Side-chain swaps in a minibinder against a DUF3151 family protein

Target, a DUF3151 family protein from Actinomycetota: MSANVNLSGVGPADMRLPEVDTQLTAALDSALNQCDRDRRSAVVQLVAANPTYLEGWAWMGALGRDTMDSYMAYRVGYHRGLDALRGNGWKGSGYVRWSHLPNRGFLKCLQGLAKTSRLIGDNAEADRCEQFLLQLDPSHTF

Starting minibinder, 78 residues: SSFFSKLSEEQIKLLVKVIDARDKKSIDKALKKAEEFEKKDGKSKFYDFLFKYLKLVKKNPKAGSPAAKYMVEFMLKH

Predicted starting complex, target first:
Amino acid sequence: MSANVNLSGVGPADMRLPEVDTQLTAALDSALNQCDRDRRSAVVQLVAANPTYLEGWAWMGALGRDTMDSYMAYRVGYHRGLDALRGNGWKGSGYVRWSHLPNRGFLKCLQGLAKTSRLIGDNAEADRCEQFLLQLDPSHTF
Amino acid sequence: SSFFSKLSEEQIKLLVKVIDARDKKSIDKALKKAEEFEKKDGKSKFYDFLFKYLKLVKKNPKAGSPAAKYMVEFMLKH
Repeated sequence: MSANVNLSGVGPADMRLPEVDTQLTAALDSALNQCDRDRRSAVVQLVAANPTYLEGWAWMGALGRDTMDSYMAYRVGYHRGLDALRGNGWKGSGYVRWSHLPNRGFLKCLQGLAKTSRLIGDNAEADRCEQFLLQLDPSHTF
Repeated sequence: SSFFSKLSEEQIKLLVKVIDARDKKSIDKALKKAEEFEKKDGKSKFYDFLFKYLKLVKKNPKAGSPAAKYMVEFMLKH
């Protein structure tokens, strides 16, 4: 039996998602540089090939054809982001700060989920998402 | 306009339950609920989507699974 000691001593530690493979960020750049007609399709294809790439889900949401299209992308990206946080040791209480760039894909999905939940009339879910953003990074204005 | 923009409020709640389902218990609950909705509403592309999605997530509930790919491809087509 090992004695695992939380060395933080002062509250929950910051959660820092790992750096994203630069080939993925370059592929996203390439997709976003497509003409208006092809841009959404290029992003969606990137996400289909890389379904754990959270910034991809966030852009798929941002490029949604209507509110429900955006909502679906943000909701799935949000849950994939929760999977990523928990898979990297997050216990539900650590900060997930905007200043750490790899966290931004998840935070963008949660912010988009708040906004689109509001737009479809699910005010309880919108409120929950907004409160969760404040819990995750109280120092950032979303 | 996308496929999902035509869903009722109750169908949106069901869709959310289906997307959120990641363990065997929640997947089985979502499947049962989708079957109840289909019984009332009749067969449709929406319920066919939910069943196929849930079958895929049940096989492999992890992130990046075939279920996530299927959803993205469905959204691309519709």

The site is mostly helical. Target Val44, Trp57, Met60, Met68, Met72 and Val76 offer a nonpolar surface, met chiefly by binder helices 1 and 4, while target Asp66, Arg75, Arg80 and Asp83 offer polar partners. Nothing here is measured: every structure and outcome is a computed prediction.

Swaps always refer to the binder. Each candidate is compared with the parent, the best design so far.

1. Problem: Is Ser5→Gly + Ala68→Glu bad news for binding? Solution: No, predicted binding rises, and both swaps are kept. Gly5, like the serine, only grazes target Asp66 and Met68. On helix 4, where alanine makes little contact, Glu68 rests against target Val76 and forms a salt bridge with target Arg80. Either swap could account for the gain.

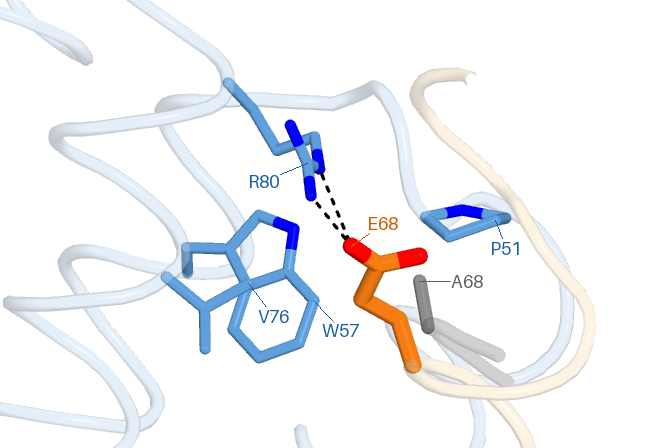
Ala68→Glu (old side chain gray, new orange) with target Pro51, Trp57, Val76 and Arg80 (blue). The close-ups each come from a single predicted structure, whose polar contacts are dashed; the text follows the consensus of the predictions, so the two can differ.

2. Problem: Would Leu76→Met make a stronger or a weaker binder? Solution: Weaker, by prediction, so the parent stays. Leu76 on helix 4 touches target Ser41 and Val44, whereas methionine keeps only the valine contact. Branched leucine probably fits here better than a flexible, unbranched chain.

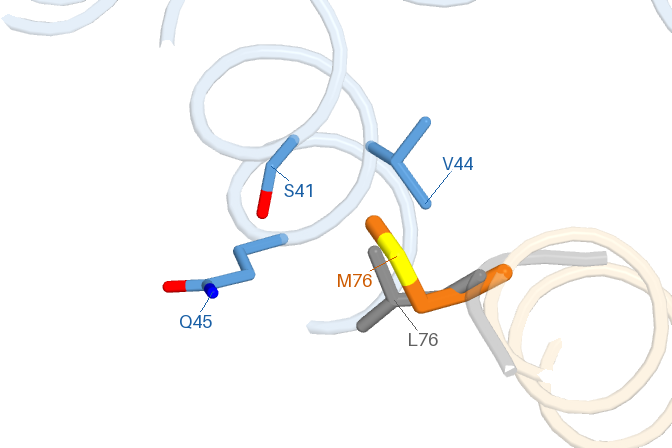
Leu76→Met with target Ser41, Val44 and Gln45.

3. Problem: Is Phe4→Gln + Ile12→Leu predicted to improve on the parent? Solution: No, it is a large step backward. The parent's loop residue Phe4 lies against target Met72, and its Ile12 against target Met68. The candidate cannot be placed reliably, so its contacts are unknown. Trading an aromatic ring for a polar amide is the likelier cause, though it is not tested alone.

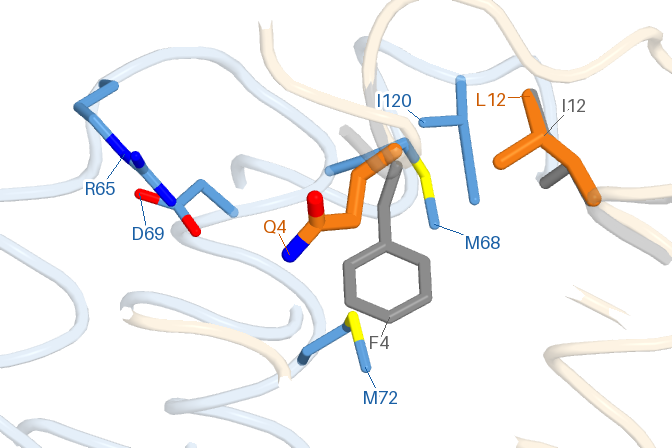
Phe4→Gln + Ile12→Leu, laid onto the parent's pose, with target Met68 and Met72.

4. Problem: What is the likely effect of Ile12→Leu + Asp20→Ser? Solution: A loss in predicted binding. On helix 1, Leu12 still meets target Met68. Ser20 keeps the hydrogen bond to target His79 but lacks aspartate's salt bridge to target Arg75, suggesting that the negative charge matters.

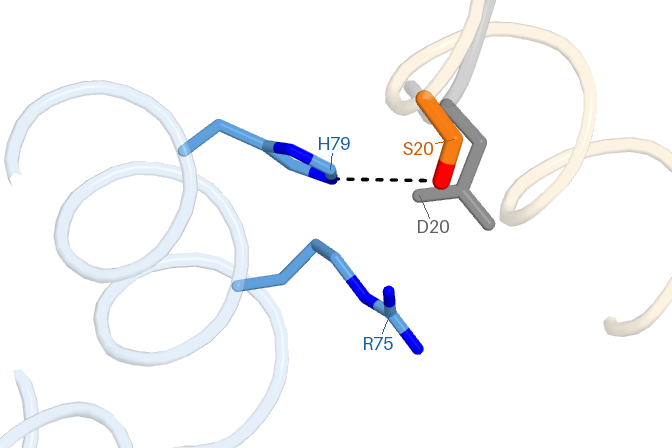
Asp20→Ser with target Arg75 and His79.

5. Problem: Does Glu68→Arg + Lys69→Thr lose affinity for the target? Solution: Yes, predicted affinity falls sharply. The binder sits differently, with Arg68 against target Met68 and Ile120 instead of target Val76 and Arg80. Lys69 only brushes target Ala48, and Thr69 finds no lasting partner. A long, positive side chain may be unwelcome beside target Arg80.

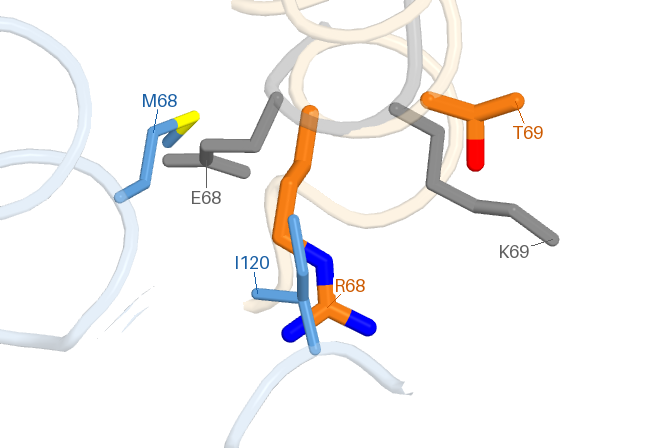
Glu68→Arg + Lys69→Thr, the parent laid onto the candidate's pose, with target Met68 and Ile120.

6. Problem: Is Ile12→Thr + Val16→Ile + Gly64→Asn bad news for binding? Solution: No, modelled binding rises, and this becomes the parent. The smaller Thr12 retains the contact with target Met68. Ile16 keeps valine's contact with target Tyr71 and also reaches target Ile120. Loop residue Asn64, like glycine, hardly meets the target. No single swap can be credited.

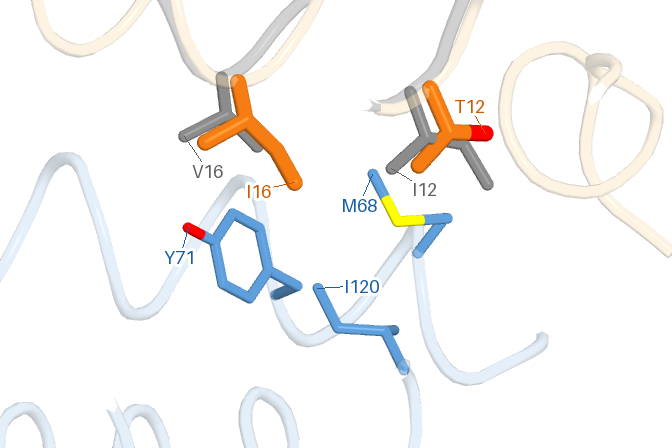
Val16→Ile + Ile12→Thr with target Met68, Tyr71 and Ile120.

7. Problem: Would Ser2→Asn + Leu76→Phe make a stronger or a weaker binder? Solution: Much weaker, the prediction suggests, with no dependable placement on the target. In the parent, Ser2 hydrogen-bonds to target Asp66, and Leu76 nestles against target Ser41 and Val44. Both replacements are larger, and either might spoil a close fit.

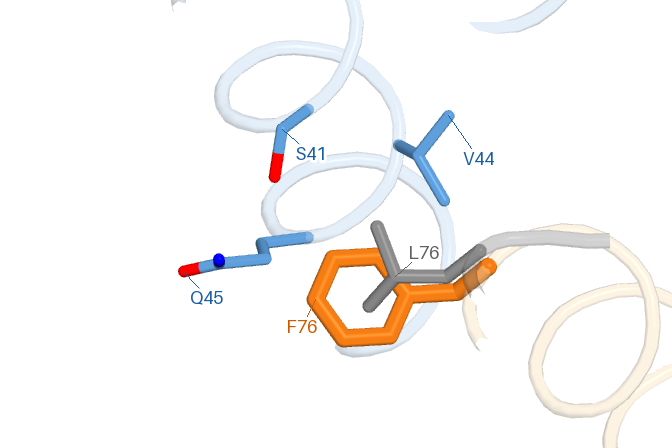
Leu76→Phe with target Ser41, Val44 and Gln45.

8. Problem: Is Ile16→Val + Asn64→Gly predicted to improve on the parent? Solution: Yes, and both reversions are carried forward. Val16 keeps target Tyr71 but gives up target Ile120, Gly64 remains peripheral, and binder Ser2 gains contact with target Arg65. The extra reach appears unnecessary, which points to Thr12 as the useful part of candidate 6.

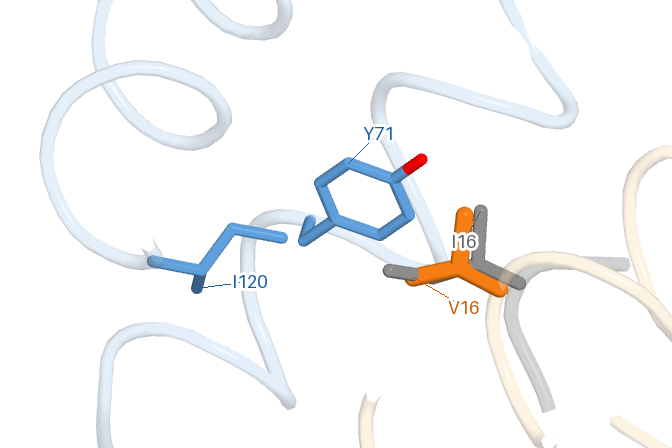
Ile16→Val with target Tyr71 and Ile120.

9. Problem: What is the likely effect of Met71→Leu? Solution: Binding is expected to drop. From helix 4, Met71 spans target Trp57, Met72 and Val76, while leucine reaches only the last. Methionine's length and flexibility seem to suit this broad nonpolar patch.

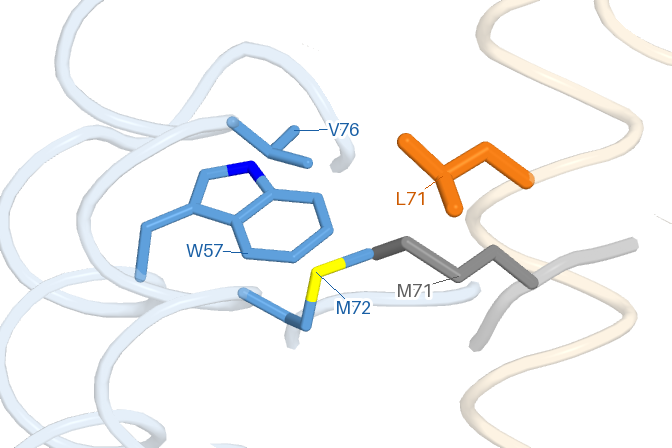
Met71→Leu with target Trp57, Met72 and Val76.

10. Problem: Does Glu68→Arg + Leu76→Phe lose affinity? Solution: Yes, the computed loss is large. The binder shifts position: Arg68 meets target Ile120, glutamate's salt bridge to target Arg80 is gone, and Phe76 holds none of leucine's contacts with target Ser41, Val44 and Gln45. Each swap appears in an earlier large loss, so either could be responsible.

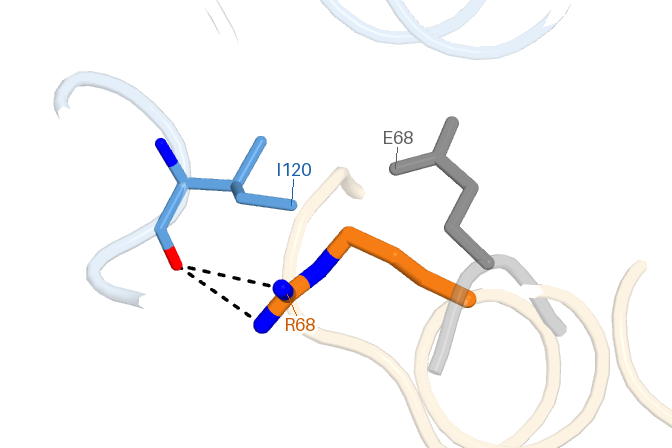
Glu68→Arg, the parent laid onto the candidate's pose, with target Ile120.

11. Problem: Is Ser65→Asp bad news for binding? Solution: Yes, predicted binding suffers badly. Ser65 on helix 4 only skims target Arg80, and aspartate has no consistent partner. Farther off, binder Thr12 loses target Met68, and binder Met75 loses its backbone hydrogen bond to target Arg65. The local contacts do not explain so large a drop.

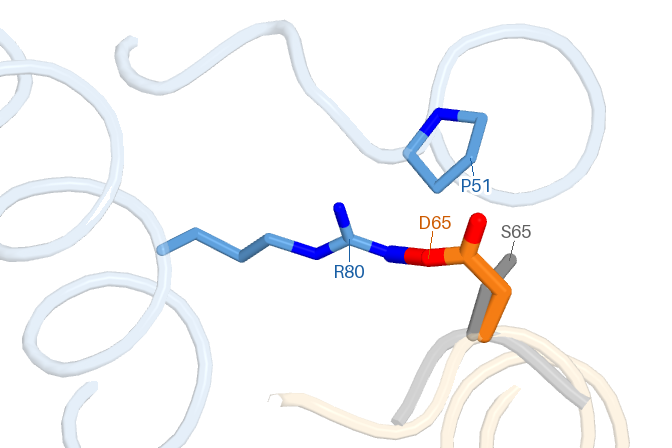
Ser65→Asp with target Pro51 and Arg80.

12. Problem: Would Ile19→Trp + Glu68→Trp make a stronger or a weaker binder? Solution: Far weaker, as modelled. Ile19 on helix 1 touches target Met72 and Arg75. In the candidate's altered pose, Trp19 meets target Met72 and Val76, while Trp68 leaves target Arg80 for target Met68 and Ile120. One or both rings may be too bulky for the original arrangement.

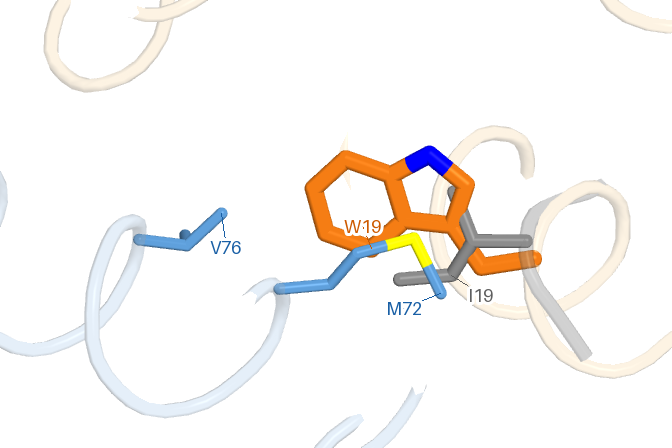
Ile19→Trp, the parent laid onto the candidate's pose, with target Met72 and Val76.

13. Problem: Is Gly5→Ser + Ser65→Asp predicted to improve on the parent? Solution: No, it falls far behind. Ser5 makes fuller contact with target Asp66 than glycine does, and Asp65 this time forms a salt bridge with target Arg80. These contacts do not account for the loss, but Asp65 is the main suspect, given its cost alone.

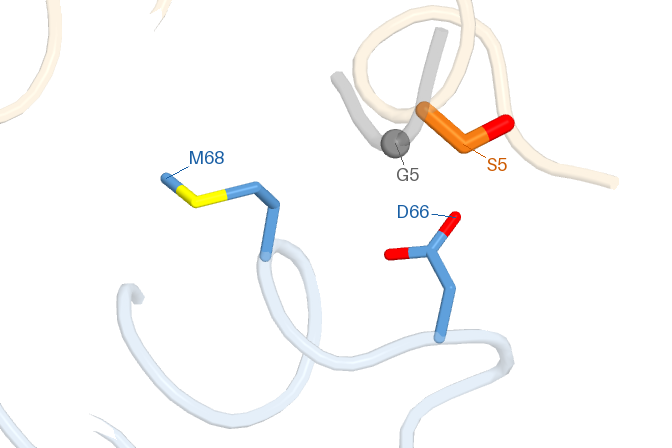
Gly5→Ser with target Asp66 and Met68.

14. Problem: What is the likely effect of Glu68→Ala? Solution: A gain in predicted binding, making this the parent. Alanine gives up target Val76 and the salt bridge to target Arg80, settling against target Trp57, while binder Val72 gains target Val44 and Met60. A small side chain may let helix 4 seat more snugly, outweighing a charge pair that must compete with water.

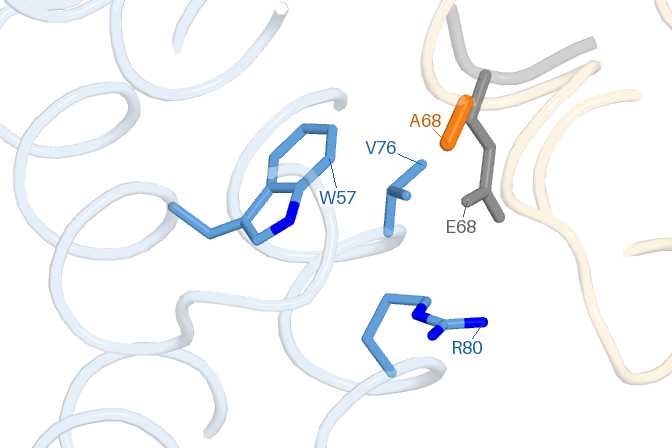
Glu68→Ala with target Trp57, Val76 and Arg80.

15. Problem: Does Arg22→Gly + Lys62→Met + Lys69→Ile lose affinity? Solution: Yes, expected affinity drops steeply, and no trustworthy pose emerges. The parent's loop residue Arg22 leans on target His79 and pairs with target Asp83, whereas both lysines make only marginal contact. Losing the arginine is a plausible cause, though it is not isolated.

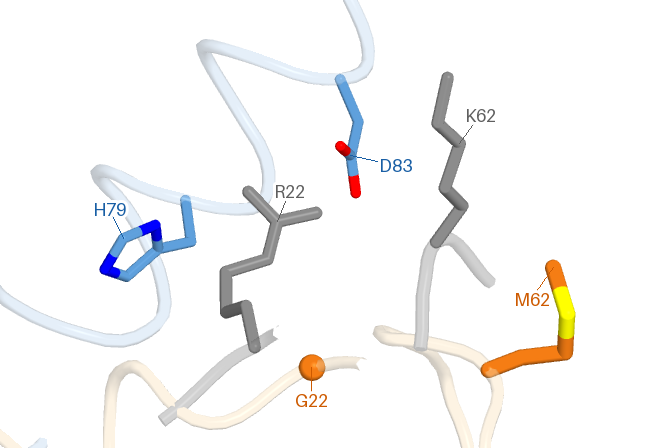
Arg22→Gly + Lys62→Met with target His79 and Asp83.

16. Problem: Is Ala68→Asp + Leu76→Met bad news for binding? Solution: Yes, computed binding suffers greatly. Asp68 exchanges target Trp57 for target Pro51 and a salt bridge with target Arg80. Met76 keeps target Val44 but loses target Ser41 and Gln45. Methionine is already unfavorable alone, and a charge at binder position 68 may add to the cost.

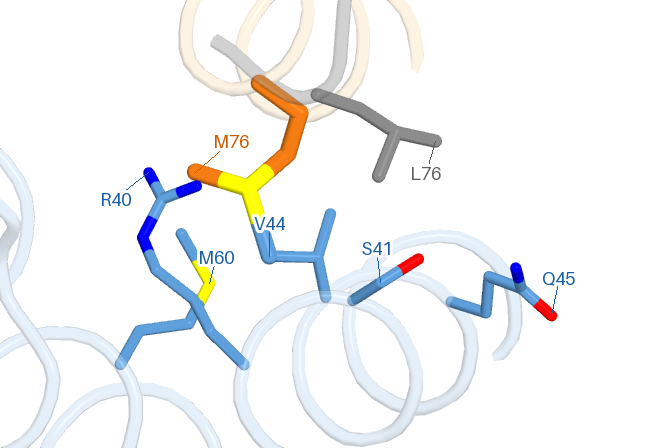
Leu76→Met with target Arg40, Ser41, Val44, Gln45 and Met60.

17. Problem: Would Phe4→Met + Met71→Tyr make a stronger or a weaker binder? Solution: Weaker, by prediction. Met4 still touches target Met72, and Tyr71 adds target Met60 to methionine's partners. However, binder Ser2 loses its backbone hydrogen bond to target Asp66, and binder Phe49 loses target Met72. Wider local contact may come at the expense of fit elsewhere.

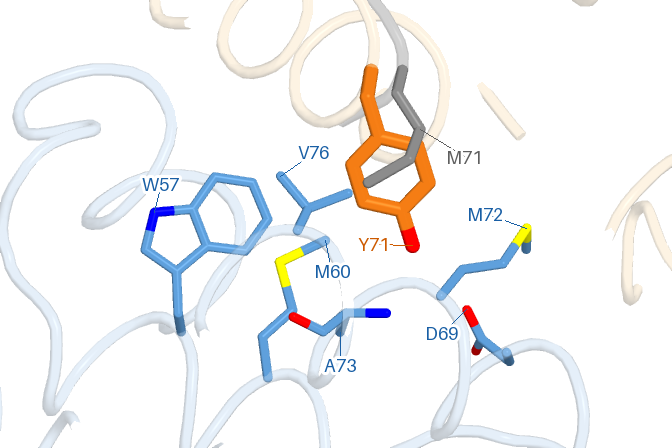
Met71→Tyr with target Trp57, Met60, Met72 and Val76.

18. Problem: Is Leu15→Trp + Ala63→Arg predicted to improve on the parent? Solution: No, it is roughly equal, so the parent stays. On helix 1, Trp15 keeps target Met72 but not leucine's contact with target Met68. Loop residue Ala63 only grazes target Arg80, and arginine finds no stable partner. The added bulk seems tolerated without benefit.

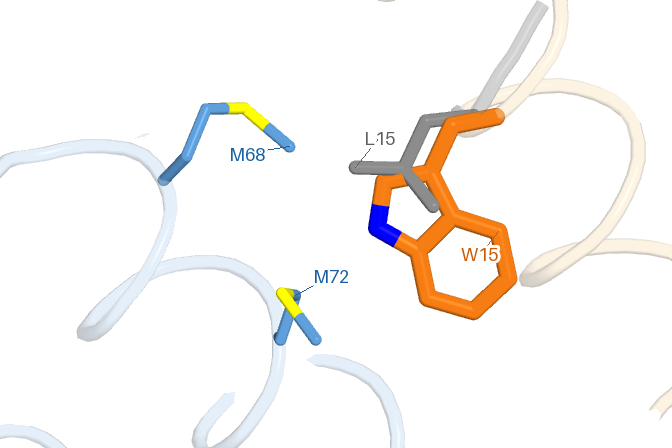
Leu15→Trp with target Met68 and Met72.

The best design overall is candidate 14: SSFFGKLSEEQTKLLVKVIDARDKKSIDKALKKAEEFEKKDGKSKFYDFLFKYLKLVKKNPKAGSPAAKYMVEFMLKH

It is predicted to bind far better than the start, yet differs only by Ser5→Gly + Ile12→Thr. Neither swap is tested alone, and their own contacts do not explain the size of the gain.

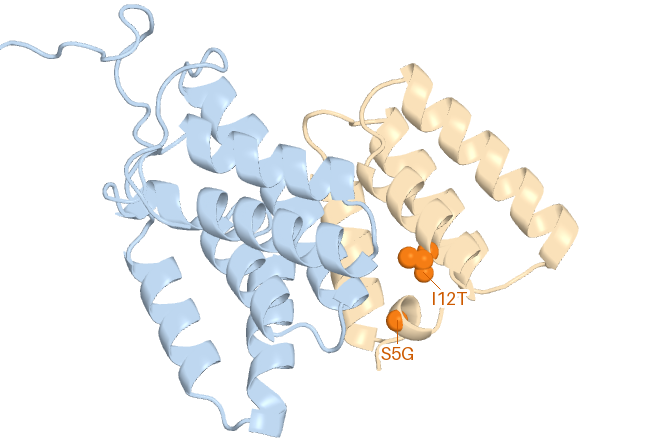
The final complex, with the target pale blue, the binder pale orange and side chains that differ from the start as orange spheres.

The predictions favor a closely fitted nonpolar face. On binder helix 4, that means small Ala68 against target Trp57, flexible Met71 across target Trp57, Met72 and Val76, Val72 and Met75 against target Met60, and branched Leu76 beside target Val44. Binder Phe4, Leu15, Ile19 and Phe49 gather around target Met72, while compact binder Thr12 and Val16 meet target Met68 and Tyr71.

They also favor keeping the binder's polar anchors: Ser2 with target Asp66, acidic Asp20 with target Arg75, and basic Arg22 with target Asp83. In the binder, they argue against aspartate at 65, leucine at 71, methionine at 76 and glutamate at 68, and, from combined swaps only, against bulky residues at 19, 68 and 76. An added salt bridge to target Arg80 does not appear worth disturbing the nonpolar fit.